# Mutating a minibinder against a bacterial AbiEii/AbiGii toxin

A tyrosine on a helix rich in aromatic side chains marks the binding site on this bacterial nucleotidyl transferase of the AbiEii/AbiGii toxin family. A 65-residue helical minibinder is modelled against it. All structures and changes in binding come from computer prediction, with no laboratory measurement.

Target sequence: MAIQFDSRGLLMPYERITLTLAEFKEFFVTAFEVTSTRHEIFRNYLRYVGDFQNEITTEFTQWLDGSFLTKKTNPADLDFVTLLDFQISIEKESQLERQFLNRPAIAEYRLDAYIEQIFPEGHRDYFFTQSDLAYWNSWFSKTKENRAGRKFPKGYVEIRFST

Starting binder: MEEVKKLIKELVPKMTDEEVRQLVLDIQAAALESGSPEVFRVANKYIWFTYKQLREKREAEEAAQ

Here is the predicted structure of the unmutated complex.
Amino acid sequence: MAIQFDSRGLLMPYERITLTLAEFKEFFVTAFEVTSTRHEIFRNYLRYVGDFQNEITTEFTQWLDGSFLTKKTNPADLDFVTLLDFQISIEKESQLERQFLNRPAIAEYRLDAYIEQIFPEGHRDYFFTQSDLAYWNSWFSKTKENRAGRKFPKGYVEIRFST
Amino acid sequence: MEEVKKLIKELVPKMTDEEVRQLVLDIQAAALESGSPEVFRVANKYIWFTYKQLREKREAEEAAQ
């Protein structure tokens, strides 16, 4: 099924959708009017990705979510988690905390950025990766509750970065 | 401020591996209910860090005997 918005403006298909960065830009930025907040948010996102590639690592995966991935013309932000090899996460912890996550990332890029350390299958700490990814999948797969207490299914995006 | 981190630091040393795993799952469920990804991420990373440090300390002491 081609990606599209449902009648509520939520992303379809209701699953994790792998896109290239170019496909992500085309569907969520270029398709919207030039006055949309999306253009500035995306420029900040590209700056984040560029800085991350220069300072941390060129190879990582991101899962992206939030109102940016809906039909909303002027979303306020972009939410994403970067899935980062555990050895790099440990080695670069101070820089990640200073620049690439939580309040420092909001201050520098105006992005709602998170980082998850990824242990490979077979590693003694792999359970933490399984738990963390299950959390993010559950969180990104549904809307927040509306005033009637209902949550609706939605898709979210994965982008894989490599050298 | 960091009430969750303080509690984790006090409790995790008293827990078995299975209890730590269950704590992680319980925090995941609570975080989904509350809608707070930051609380989930901070809590679970801190549990892992505390657990890892205790494990490494025990292993170092055993190797020194």

The tyrosine is Y135, and the target's F127, F128, W136 and W139 share its helix. The binder meets this surface with its second and third helices. Each candidate carries one or more binder mutations and is compared with the baseline, the best design up to that point.

## V24W

V24W is predicted to be beneficial and enters the baseline. On the second helix, valine rests against the target's F127 and F128. Tryptophan keeps both, reaches D132 and hydrogen-bonds to S131, so its larger surface and ring NH may suit this partly polar patch.

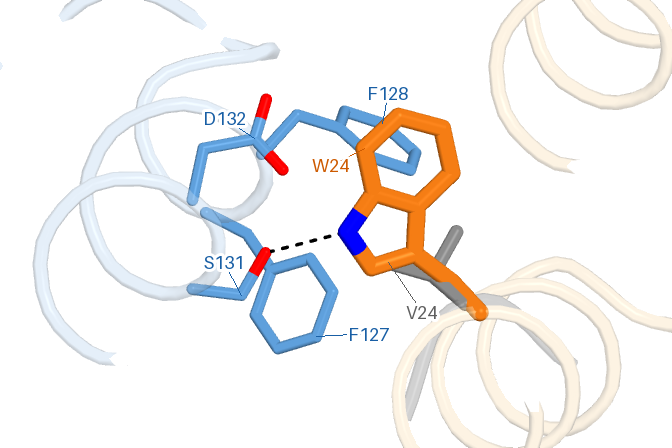
V24W beside target F127, F128, S131 and D132, with the old side chain gray, the new one orange and target residues blue. Dashes in these pictures mark polar contacts in a single prediction; only those that persist from model to model count as bonds in the text.

## W24V and Q53N

W24V with Q53N is neutral in the prediction, and the baseline stands. Valine gives up the target's S131 and D132, while position 53 makes no lasting contact either way. The tie casts doubt on how much tryptophan contributes.

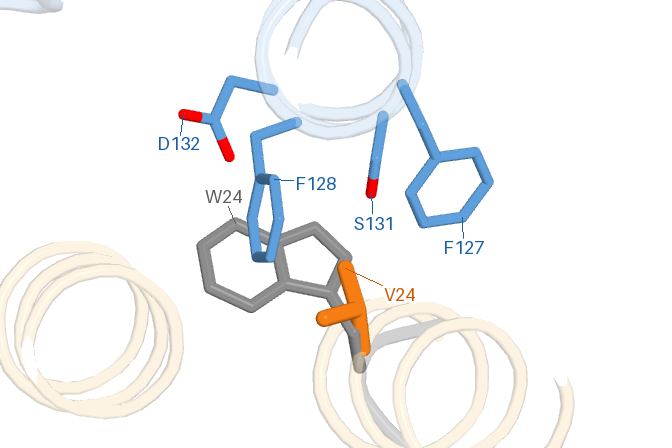
W24V with target F127, F128, S131 and D132.

## L32F, P37D and R55V

The predicted effect of L32F, P37D and R55V is strongly negative, and the binder shifts. Leucine 32 lies across the target's Y135, S138 and W139, but phenylalanine retains only S138. D37 trades W139 for a salt bridge to K144, and V55 trades one to D125 for contact with I90. Reduced aromatic packing may contribute.

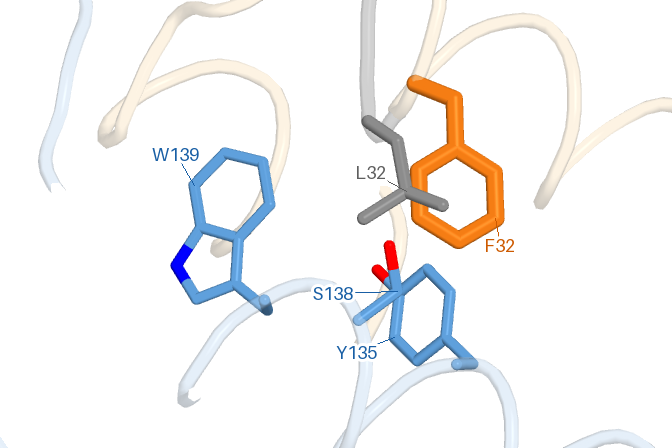
L32F with target Y135, S138 and W139.

## R21L

R21L makes the candidate far less likely to bind, by the model. Arginine lies against the target's F127, and leucine adds F128, while the binder's R41 loses target Y114. These contacts do not readily explain so large a drop.

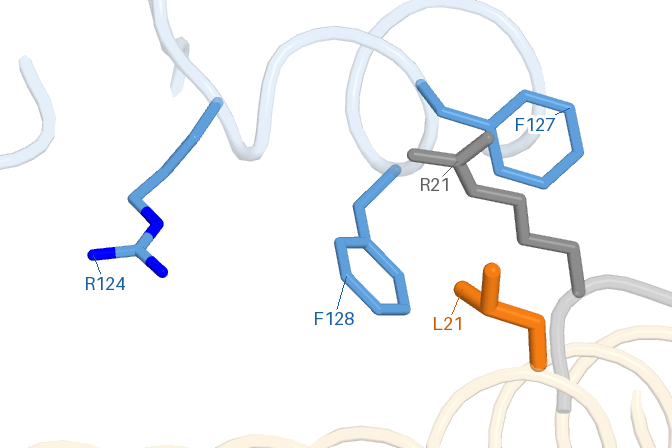
R21L with target R124, F127 and F128.

## N44T

N44T leaves the prediction essentially unchanged and is not kept. Neither side chain holds a steady target contact from this third-helix position, which may explain the tolerance.

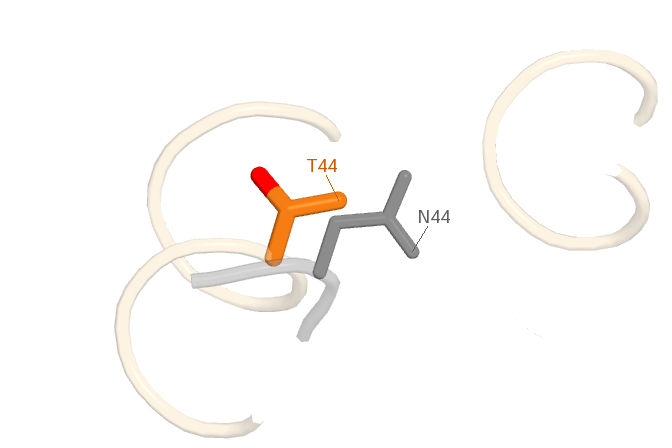
N44T, with no target residue near enough to draw.

## D17E, K45Q and Y51K

With D17E, K45Q and Y51K, the candidate comes out ahead in the prediction and becomes the baseline, in a shifted pose. E17 reaches the target's R124, a salt bridge the shorter aspartate lacks. Q45 exchanges a bridge to E97 for contact with N102. Position 51 leaves F128, its lysine pairing with E116 and D132. Better charge matching is plausible, but no single mutation can be credited.

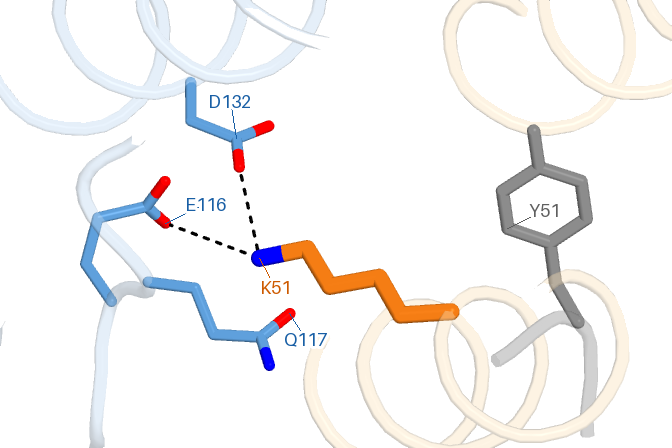
Y51K with target E116, Q117 and D132, the old binder overlaid on the new pose.

## R21H, A31K and L32F

R21H, A31K and L32F together are predicted to be highly deleterious. H21 keeps the target's F128 but loses F127, and K31 only grazes W136 where alanine sits against Y135. F32 touches Y135, W136 and W139, yet loses S138 and a backbone hydrogen bond to K151. The cost cannot be divided among them.

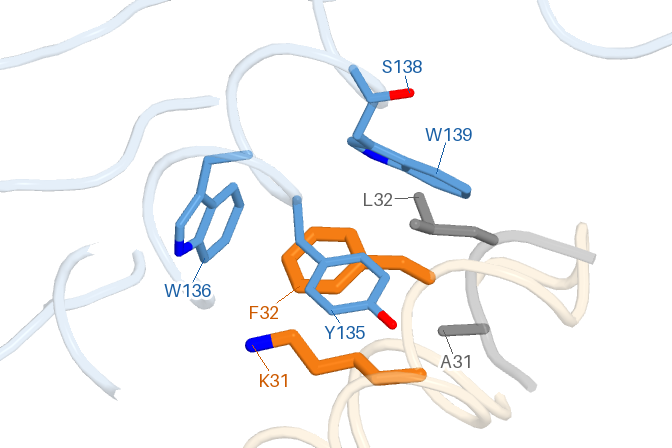
L32F and A31K with target Y135, W136, S138 and W139.

## L32F and F40Y

Pairing L32F with F40Y puts the candidate far behind in the prediction. Position 32 again retains only the target's S138. On the third helix, F40 nestles among Y114, Y135, W136 and W139, whereas tyrosine loses Y114 and W136. This cluster may poorly accommodate the hydroxyl, the ring at 32, or both.

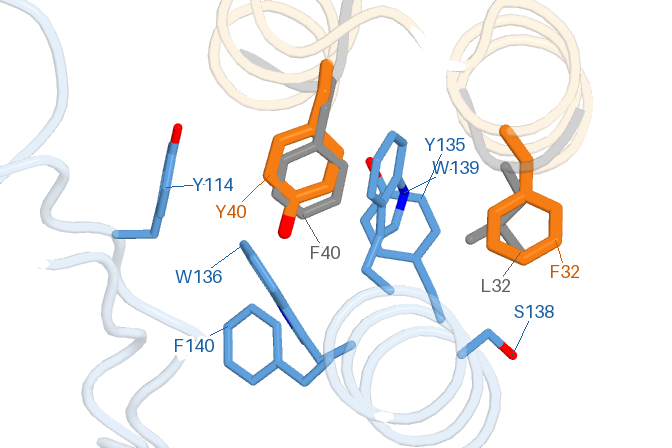
F40Y and L32F with target Y114, Y135, W136, S138, W139 and F140.

## E17S

The predicted effect of E17S is negative. Serine loses the salt bridge to the target's R124 and finds no other partner. The binder's A31 and N44 also leave Y135, so the cause need not be local.

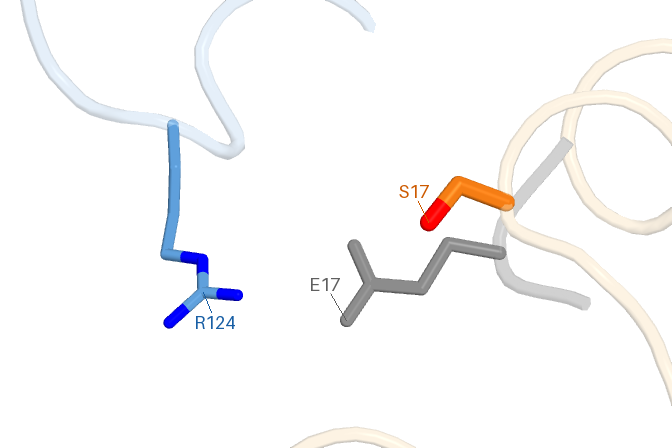
E17S with target R124.

## Q28L

Q28L comes out behind in the prediction. On the second helix, glutamine hydrogen-bonds to the target's S131 and D132 while lying against Y135. Leucine touches S131 and Y135 but cannot form those bonds, suggesting that this spot favors a polar tip.

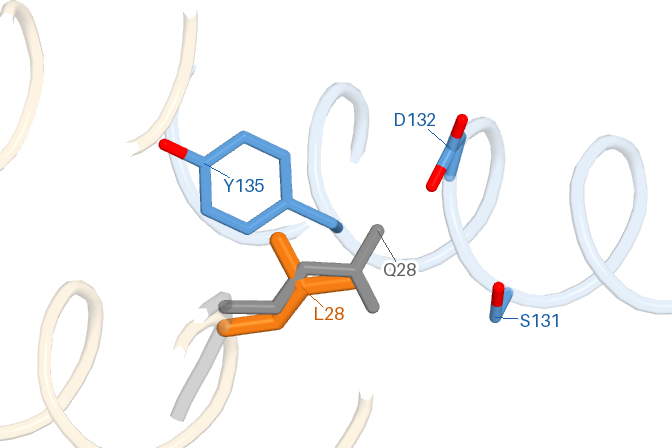
Q28L with target S131, D132 and Y135.

## R21K and Q28N

The candidate with R21K and Q28N is much less likely to bind, by the model. K21 preserves arginine's contacts with the target's F127 and F128. The shorter N28 keeps S131 and Y135 but misses D132. That loss echoes Q28L, although lysine may share the cost.

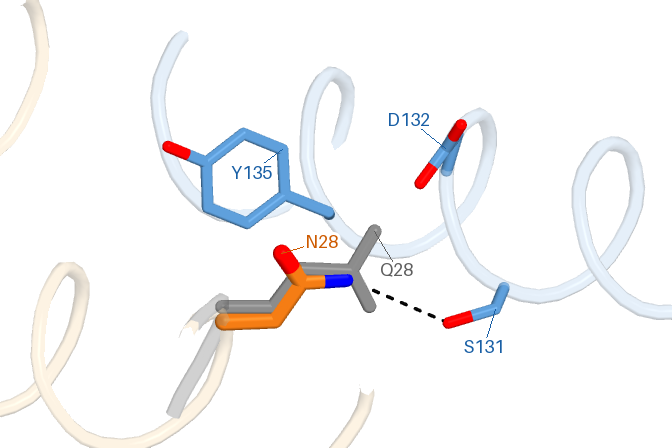
Q28N with target S131, D132 and Y135.

## W24V and I27L

W24V with I27L has a positive predicted effect, and both join the baseline. Valine keeps the target's F128 and gives up tryptophan's contact and hydrogen bond with D132. Position 27 has no steady contact before or after. The binder's R21 gains a hydrogen bond to the backbone of target R124, which may help, but neither mutation is isolated.

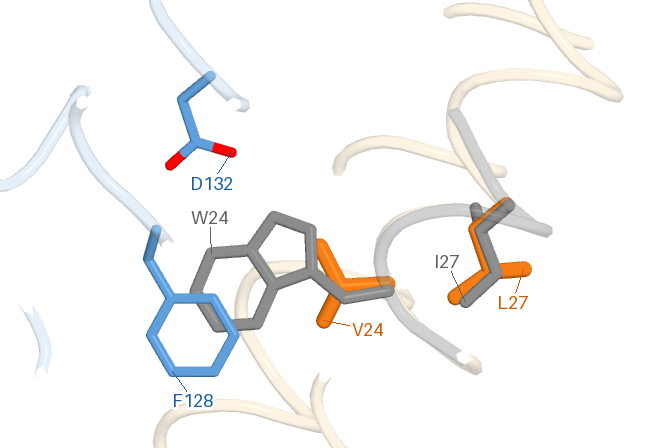
W24V and I27L with target F128 and D132.

## K52R and R58P

K52R with R58P is deleterious in the prediction. R52 preserves lysine's salt bridges to the target's E93 and E97. P58 abandons contact with R124 and a bridge to D125. Proline also tends to disrupt helices, making it the likelier cause.

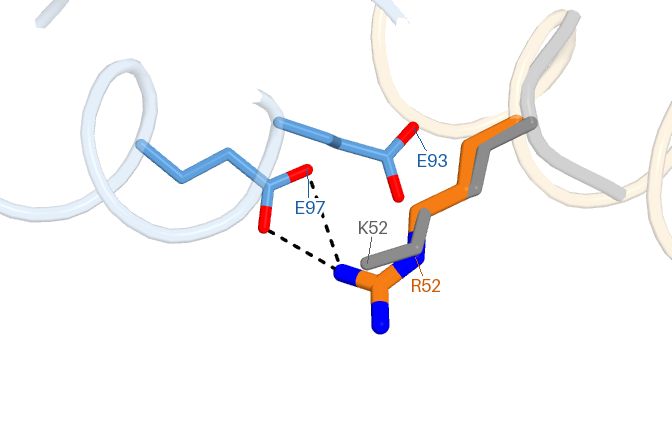
K52R with target E93 and E97.

## R21E, A31E and R55T

R21E, A31E and R55T leave the candidate far behind in the prediction. E21 stays on the target's F127 and F128 but loses the bond to the R124 backbone. E31 adds W139 to alanine's Y135 contact, placing a charge against aromatic rings. T55 forfeits I90 and a salt bridge to E93. All three make the binder more negative, probably a poor match for the site's many acidic residues.

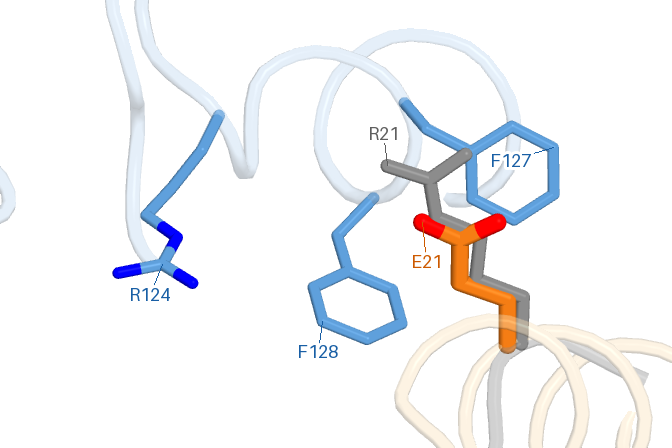
R21E with target R124, F127 and F128.

## A31M, E38G and R55M

The model rates the candidate with A31M, E38G and R55M less likely to bind. M31 keeps the target's Y135, and position 38 remains out of contact. M55 leaves I90 and E93, merely brushing F119 and D125, while the binder's K52 also loses its bridge to E93. Weaker charge pairing may be responsible, though glycine could also loosen the helix.

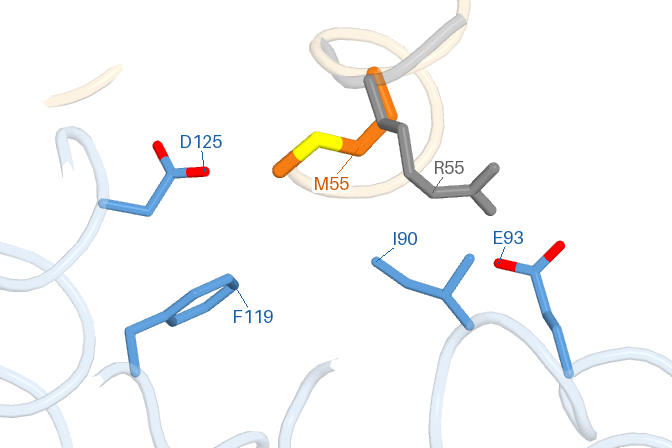
R55M with target I90, E93, F119 and D125.

## E17H, L32F and R41L

For E17H, L32F and R41L, the predicted effect is negative. H17 loses the bridge to the target's R124, and F32 slips off Y135 and W139. L41 swaps a bridge to D112 for contacts with N102, R103, I106 and Y114, which apparently do not offset the combined losses.

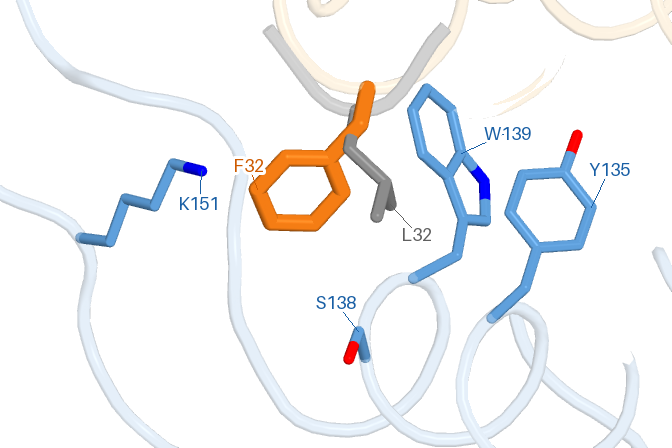
L32F with target Y135, S138, W139 and K151.

## M1Y, E17F and L32S

M1Y, E17F and L32S are jointly predicted to be deleterious. Position 1 only skims the target's R103 in either form, and F17 exchanges R124 for F128. S32 scarcely reaches Y135 and W139, so it may be too small and polar to replace leucine.

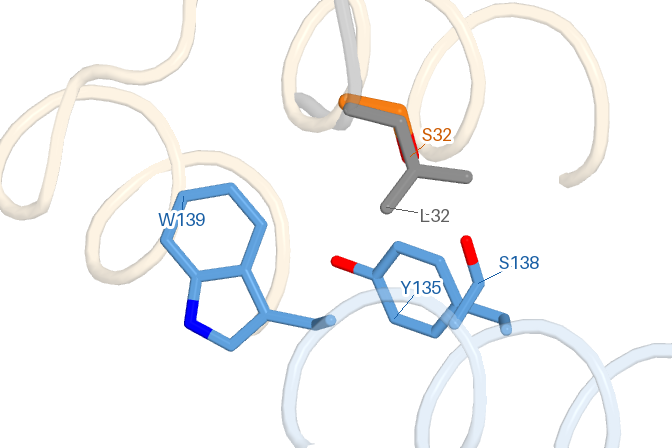
L32S with target Y135, S138 and W139.

## E17L

E17L is predicted to be neutral and is not adopted. Leucine loses the bridge to the target's R124 and only grazes D125 and F128. The bridge therefore appears dispensable, and its loss alone is unlikely to explain the E17S result.

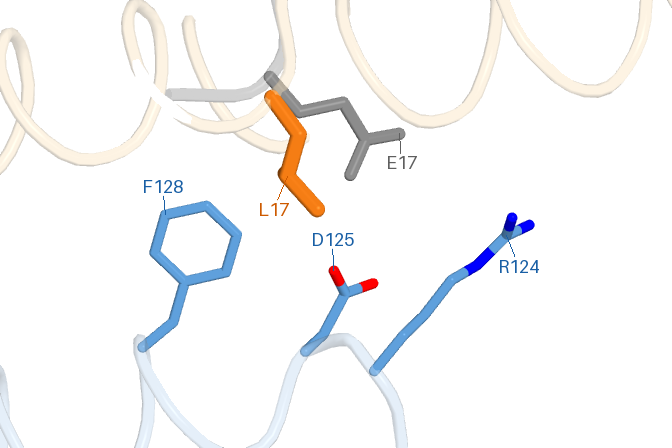
E17L with target R124, D125 and F128.

## D17E, I27L, K45Q and Y51K combined

The best design carries D17E, I27L, K45Q and Y51K, with position 24 back to valine. It comes out far ahead of the start in the prediction, and its interface is modelled with confidence.

Final binder: MEEVKKLIKELVPKMTEEEVRQLVLDLQAAALESGSPEVFRVANQYIWFTKKQLREKREAEEAAQ

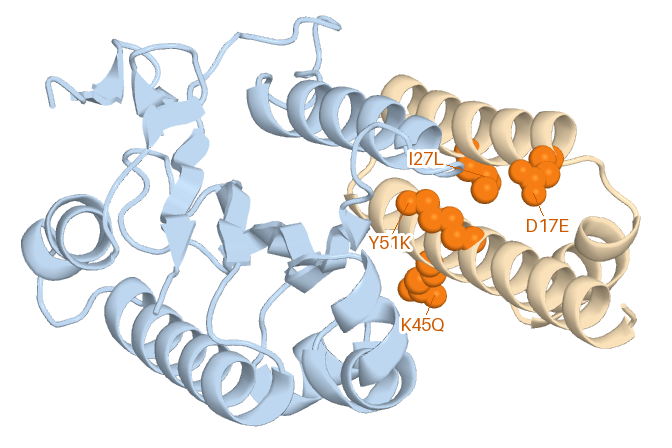
The whole final complex, with the target pale blue, the binder pale orange and side chains that differ from the start as orange spheres.

## What the target asks of a binder

The predictions favor nonpolar cover for the target's aromatic residues. The binder's L32 and F40 lie against Y135 and W139, with A31 beside Y135, while V24 and L25 meet F128 and F127. Among them, the model favors two polar residues: Q28, which reaches both S131 and D132, and R21, which rests on the phenylalanines and bonds to the R124 backbone.

Along the binder's third helix, the favored design sets positive side chains against target acids: R41 with D112, K51 with D132, K52 with E93 and E97, R55 with E93, and R58 with D125. Its W48 rests on L101 and I115. Position 17 accepts glutamate or leucine but fares worse with serine.

The predictions argue against replacing R21 or Q28, putting phenylalanine or serine at 32, removing the charge at 55, or placing proline in the third helix. Only R21L and Q28L test these cautions singly, and the rest are inferred from combined mutations.